The antibody Fv studied here covers a helix, a neighboring strand and nearby loops on a RimJ/RimL family N-acetyltransferase from Solirubrobacter. Every structure and binding effect described is a prediction, and nothing has been measured.

Target: MPSLPIPEGLAREDVVLRRLRTRDAGPFAAAFREDPTLGVLIGADEDPTENGVRRFIARQPGLRARGEFLGLAVTDTSRRPFLGHVMLHTIAWRHKRAEVGYWLVPAARGHRVGHTAVSLLVDWAFATLELDRIEITTTPDNAPARALAHSLGFEQEGVMVSRNLERGRRVDVVLLARLRK

Starting design: VH: EVQLQESGPSLVKPSQTLSLTCSVTGDSTEFDLYSWIRKFPGNKLEYMGYIRGNGTIRYHPSLKSRISITRDTSKNQYYLQLNSVTTEDTATYYCARNFLEYWGQGTSVTVSS VL: DIVLTQSPATLSVTPGDSVSLSCRASQSVYKMLHWYQQKSHESPRLLIKYASTLESGIPSRFSGSGSGTDFTLSINSVETEDFGMYFCQQDLQYPLTFGGGTKLEIK

Predicted complex (target, then binder):
């Protein structure tokens, strides 16, 4: 299992990706309180607590060393605010395939921040990790995520019926993919 | 500001190839998606297929044997070819961008002897 | 292919009336259903995306509702500029398909 490096210098326009920091735990957890639909949209089993996020952040070096997960904070050129989270997950190294996910705090939505953040990570992952296929999965109700994926060249391949168990319910999942050129 | 304009012949004879051009002005990325849609007499709309700036294509299955969608990125132009036309291909042809939020003005094509 | 059935085929109304147009899908399209207006000699114009989200610049008298297989476009107090064709369209899967349209005409 290859290790995952922390990308350095991923920035475009006013959007910067940096490693998660302990100070992000508060605003991370607060986003789920501010928007009760967020946990459902991203498929979380339960909304995270601030302490839960601190533990998640503490696990990041180990997850990267094992090649299992790369999580980054979305921020601005000051690198101080937490605007959202973008991640590479469900990595199948044998198949040169991974999934990308994202979400933004409510105040950061509607300003191309998500588009730029996902674009930065996807382009880096293709170039640096030499992946052949990157996927986005989302619920059918997450229109912003579908629109973002299409705008980044992802092609919808179908709806996977009853794919996940989330909060005690079976849910359908839209599969979108982009291939390395 | 994005603008699309279709051009091509207004009359084509049966069994010939219909060739249309979609000219695009405004900023484009390699991922922008350009669709061809036609409206038949009687107001039926049919999605024909698309091409992205990077060349990725998808065709309506019923047209797959007759349709070709191509591009010239240096001219920002996207082309529709429909082979072996019949009178049933008489329609107004549109190009549209991405989520079909921008449409060209349309071009009327009659297939007749 | 996902078939979209619009009803009625024609609505004849007086300006000021409120109307509802129906679109029924042959299978669930979740909320991946959009509404377009097309006036004579014009290109289609997007009105409503994702069943209920009003496109920027569209008057608030237009609204959309529904999910799954049954969808409604509502026009509150029809204005003279609203007469024309209305189409629903799904983008759950390719090929993208349109409904047969509803003609809104002056009584």

Binder residues carry H: (heavy chain) or L: (light chain) and are numbered sequentially along each chain, not by an antibody scheme. Unprefixed residues, such as the histidine H150, are the target's. The starting design is our first working design.

## Design 1

Should F to L at position H:31, with M to K at L:32, go into affinity maturation? No; the pair seems to undermine predicted binding severely.

H:F31 lies against L152, G153 and R178, and L:M32 against P140 and R146. The variant cannot be placed reliably on the target. Losing a broad ring could be responsible, as could putting a positive lysine near R146.

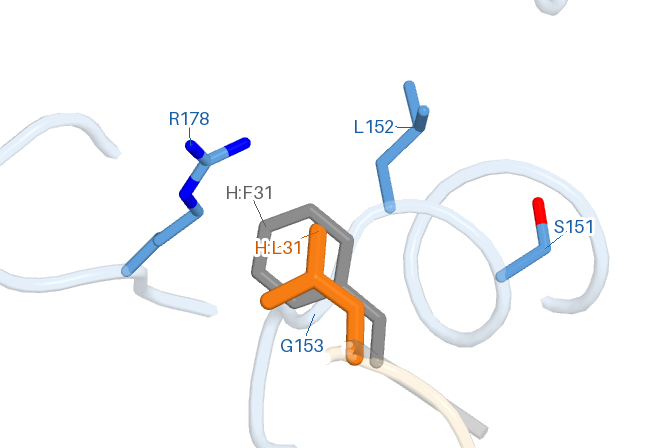
F to L at H:31, overlaid on the earlier pose near S151, L152, G153 and R178, with the old side chain gray, the new one orange and the target blue. In every panel, a dashed line is a polar contact in that particular model; the discussion ignores those that don't recur across predictions.

## Design 2

What is the expected outcome of T to R at H:56 and F to M at H:99? Probably unchanged binding, so the working design stays.

Arginine, like threonine, only grazes E155. Methionine gives up the hold of H:F99 on A147 and H150 in the helix. New light-chain packing against P140, D141 and A143 may compensate.

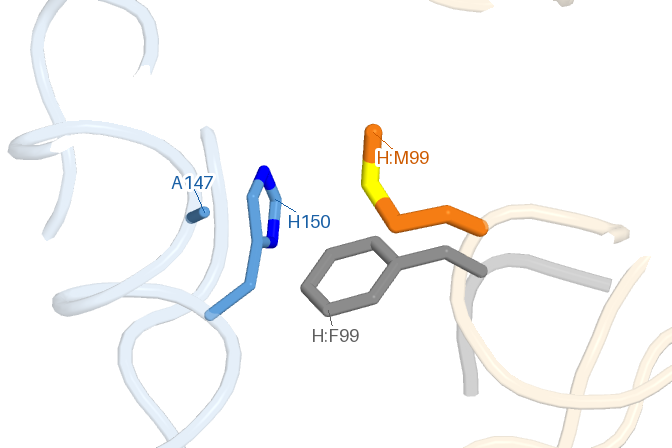
F to M at H:99, with A147 and H150.

## Design 3

Is the interaction likely to be reinforced by L to Q at H:33 and E to D at H:101? Yes, it is predicted to strengthen, and this becomes the working design.

H:L33 has no lasting contact, whereas glutamine rests against H150, plausibly a better neighbor for that polar ring. L:Y50 also gains a hydrogen bond to R146. Neither acid at H:101 engages the target, but an indirect contribution remains possible.

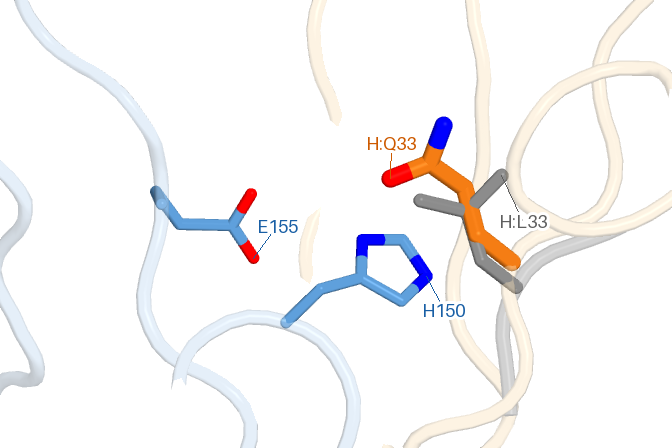
L to Q at H:33, with H150 and E155.

## Design 4

If you tried N to M at H:54 and F to H at H:99, what would you anticipate? A steep decline in predicted binding.

H:54 loses its faint touch on K181. Histidine at H:99 keeps H150 but loses A147, whose methyl group may prefer a nonpolar partner. The light chain also sheds contacts with P140, R146 and V159, suggesting a wider disturbance.

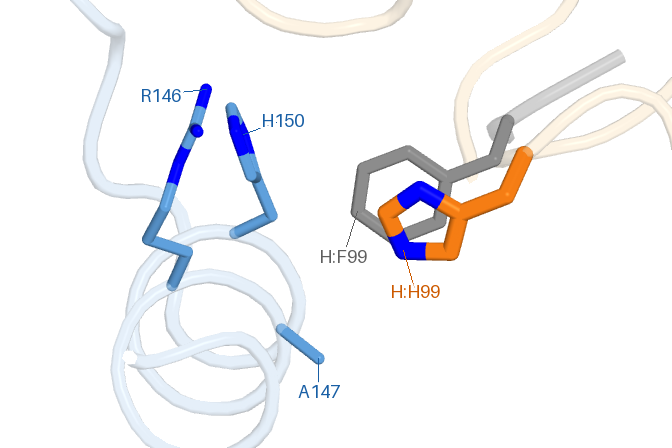
F to H at H:99, with R146, A147 and H150.

## Design 5

Does F to I at H:31, with F to W at H:99, belong in the maturation round? No; modelled binding suffers badly.

In the working design, these phenylalanines cover S151 to G153, and A147 and H150, respectively. No dependable pose emerges without them. Branched isoleucine may fit the first surface poorly, or tryptophan may crowd the second.

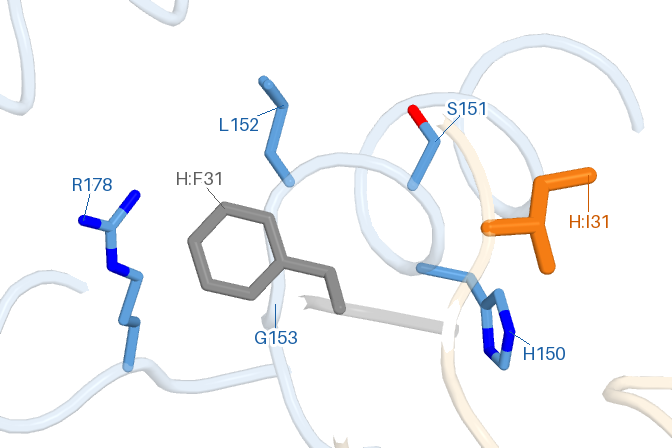
F to I at H:31, overlaid on the earlier pose near H150 to G153 and R178.

## Design 6

What should we expect from Y to S at L:30 and D to N at L:91? Probably much weaker binding.

L:Y30 packs against P140, V159 and D172 and hydrogen-bonds to D172. L:D91 holds R146 through a salt bridge and a backbone hydrogen bond. The new pose is uncertain, but serine lacks tyrosine's reach and asparagine lacks aspartate's charge.

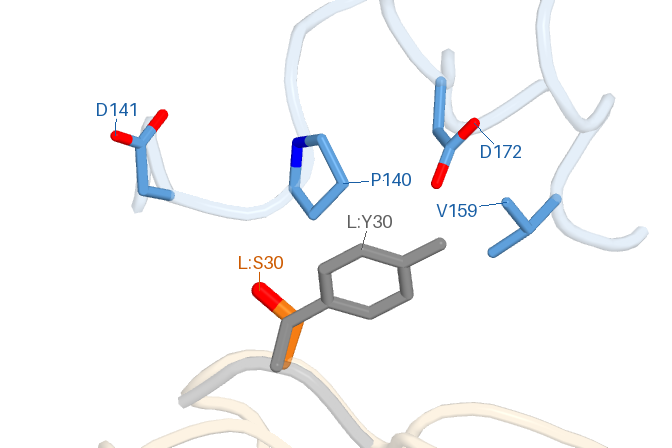
Y to S at L:30, overlaid on the earlier pose near P140, D141, V159 and D172.

## Design 7

Are Q to H at H:33 and D to L at L:91 likely to reinforce the interaction? No, they are predicted to undermine it greatly.

Leucine keeps the backbone bond to R146 but cannot form the salt bridge. H150 loses both its packing with H:33 and a hydrogen bond from H:N98. L:Y30 picks up D141 but releases V159, and L:M32 leaves P140. Either change could drive the decline.

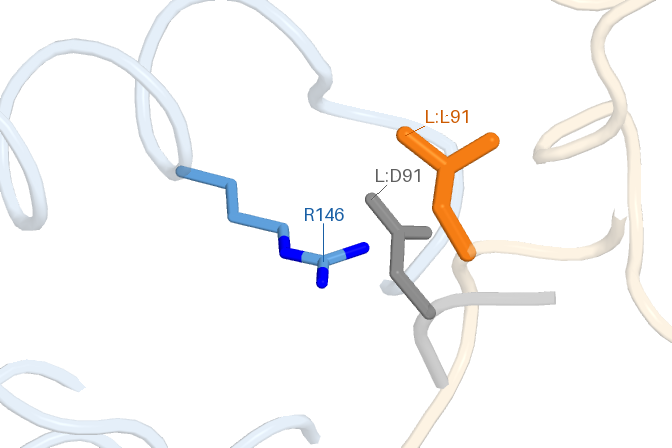
D to L at L:91, with R146.

## Design 8

What would you anticipate from F to M at H:31 and Y to V at L:30? A large drop in computed binding.

Methionine preserves the packing on S151, L152 and G153. Valine reaches only P140, losing V159 and the hydrogen bond to D172. This casts suspicion on the missing tyrosine, although methionine may also pack less well than a ring.

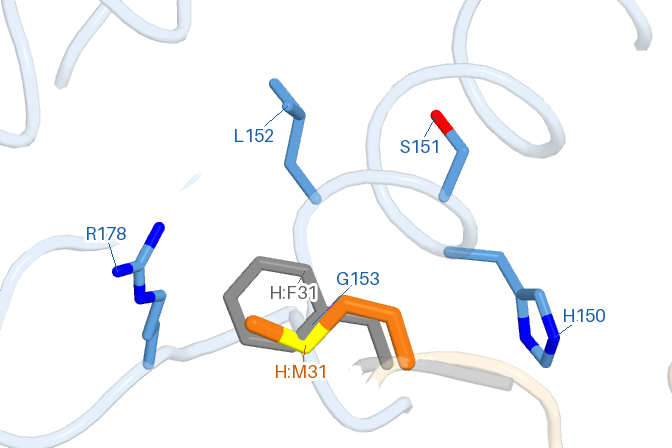
F to M at H:31, with H150 to G153 and R178.

## Design 9

Should D to F at L:91 and L to P at L:92 be taken forward? No; they appear very damaging to predicted binding.

The original residues make backbone hydrogen bonds to R146 and Q156, and L:L92 also touches V159. The variant finds no convincing placement. Phenylalanine replaces charge with bulk, while proline, rigid and lacking a backbone NH, may reshape this CDR-L3 loop.

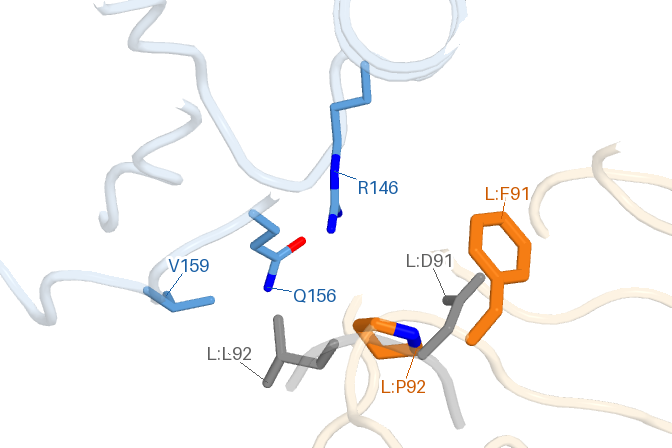
D to F at L:91 and L to P at L:92, with R146, Q156 and V159.

## Design 10

What is the likely outcome of N to D at H:54 and F to L at H:99? Binding is expected to fall sharply.

H:N54 only skims K181, while H:F99 rests on A147 and H150. The resulting pose is too uncertain to explain the loss. Since methionine at H:99 is tolerated in design 2, removing the ring is not a sufficient explanation.

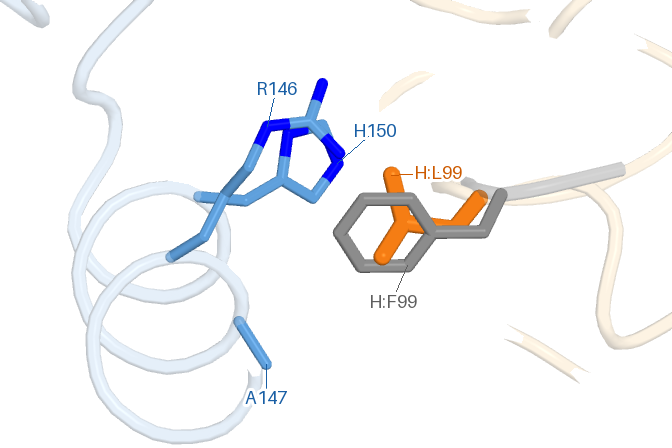
F to L at H:99, with R146, A147 and H150.

## Design 11

Would T to I at H:56 and N to R at H:98 reinforce the interaction? No, it is predicted to be far weaker.

H:T56 now packs against E155, and H:N98 hydrogen-bonds to H150. No trustworthy complex is obtained with the replacements. A long, positive arginine may be hard to accommodate near H150 and R146, though isoleucine could share the blame.

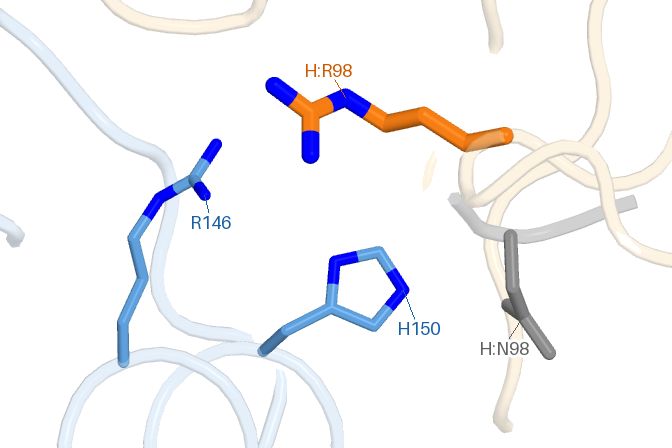
N to R at H:98, overlaid on the earlier pose near R146 and H150.

## Design 12

If you tried Y to Q at L:50 and L to I at L:92, what would you foresee? An improvement in predicted binding, making this the working design.

Glutamine keeps A143 but drops the hydrogen bond to R146. Isoleucine retains both V159 and the backbone bond to Q156. Nearby, L:K31 gains a backbone hydrogen bond to D141, and L:M32 shifts from P140 to D141. The benefit may come from this resettling of CDR-L1.

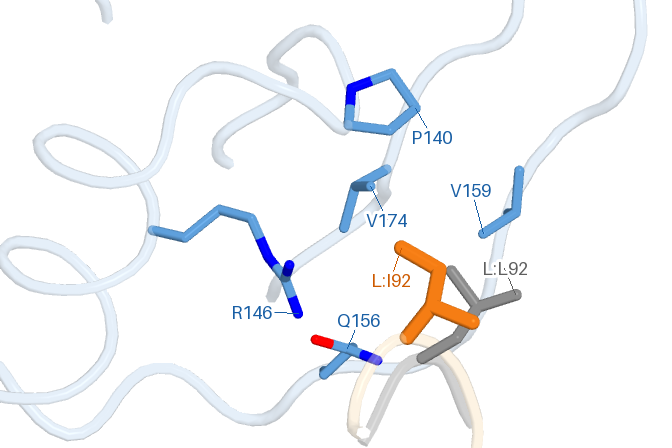
L to I at L:92, with P140, R146, Q156, V159 and V174.

## Design 13

Are F to E at H:31 and F to V at H:99 worth including in maturation? No; they seem to cut modelled binding drastically.

The contacts with S151 to G153, A147 and H150 give way to an unresolved pose. Glutamate brings charge to an uncharged patch, and valine may be too short to reach the helix.

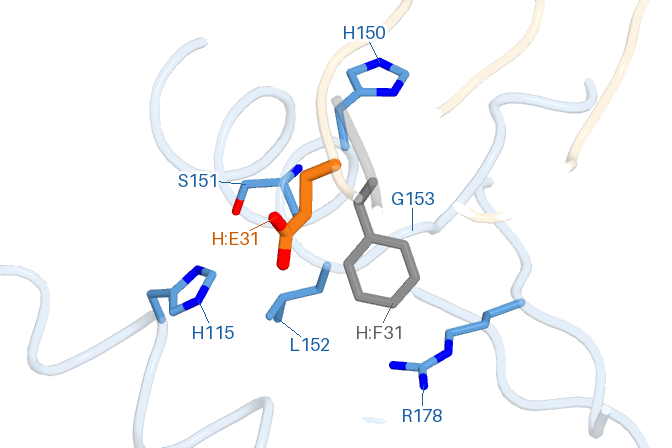
F to E at H:31, with H115, H150 to G153 and R178.

## Design 14

What outcome is expected for Y to D at L:30 and D to S at L:91? Probably greatly diminished binding.

No credible pose forms. Aspartate cannot span P140 and V159 as tyrosine does, and it may repel D172. L:D91 by now shows only its backbone bond to R146, so a lost salt bridge is a doubtful explanation.

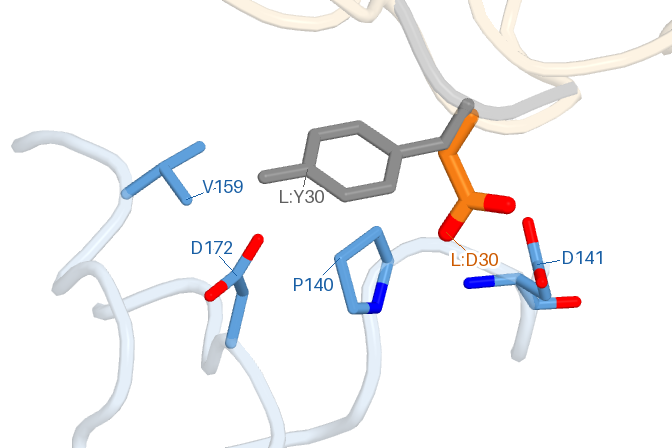
Y to D at L:30, overlaid on the earlier pose near P140, D141, V159 and D172.

## Design 15

Is the interaction likely to gain from M to V at L:32 and Q to I at L:93? Yes, binding is predicted to improve, and both changes are kept.

Valine stays against R146 but releases D141, and L:93 loses its slight contact with Q156. L:Q50 gains a hydrogen bond to R146 as L:D91 loses its own, and L:I92 reaches P140. The smaller valine may let its neighbors settle closer, though neither change is tested alone.

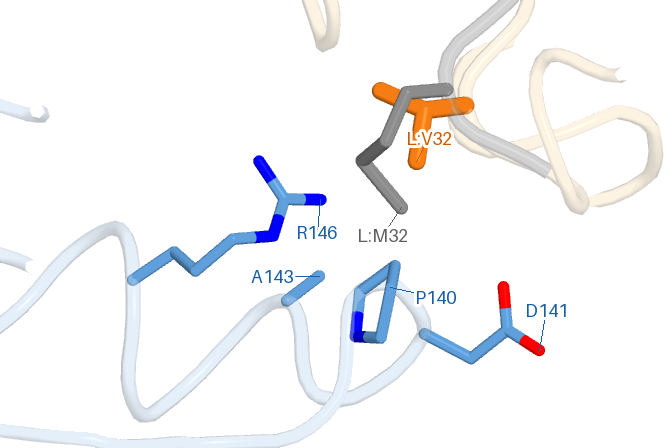
M to V at L:32, with P140, D141, A143 and R146.

## What this target wants

Design 15 is the best overall, with a confidently modelled interface and far better predicted binding than the start. It carries H:Q33, H:D101, L:V32, L:Q50, L:I92 and L:I93.

Final design: VH: EVQLQESGPSLVKPSQTLSLTCSVTGDSTEFDQYSWIRKFPGNKLEYMGYIRGNGTIRYHPSLKSRISITRDTSKNQYYLQLNSVTTEDTATYYCARNFLDYWGQGTSVTVSS VL: DIVLTQSPATLSVTPGDSVSLSCRASQSVYKVLHWYQQKSHESPRLLIKQASTLESGIPSRFSGSGSGTDFTLSINSVETEDFGMYFCQQDIIYPLTFGGGTKLEIK

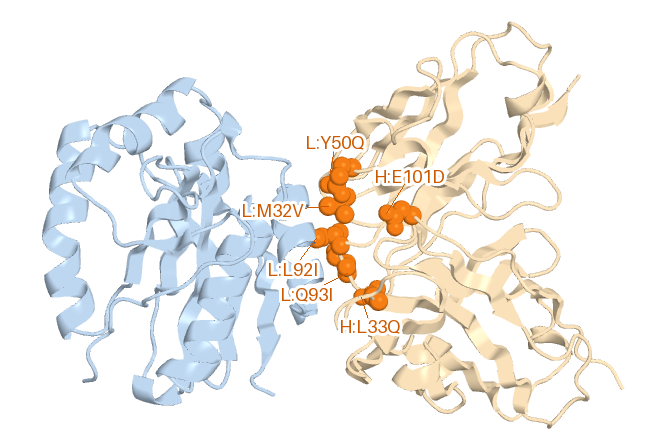
The final complex, with the target pale blue, the binder pale orange and side chains that differ from the start as orange spheres.

Because the changes come in pairs, each positional preference is an inference. The predictions favor aromatic rings at H:31, over S151 to G153, and at L:30, where tyrosine spans P140 and V159 and bonds to D172. Phenylalanine suits H:99 against A147 and H150, with methionine the only replacement seen in a design that holds level.

Around H150, the models favor the neutral amides H:Q33 and H:N98. E155 is met by a hydrogen bond from H:Y50 and a salt bridge from H:R52, both left unvaried. Around R146, they favor compact L:V32, polar L:Q50 and hydrophobic L:I92, which also covers P140 and V159 and bonds to Q156 through its backbone.

The predictions argue against shrinking L:Y30, replacing H:F31, or introducing arginine at H:98, lysine at L:32 or proline at L:92. They also favor keeping L:D91: it has no steady contact in the final model, yet every design that replaces it fares far worse.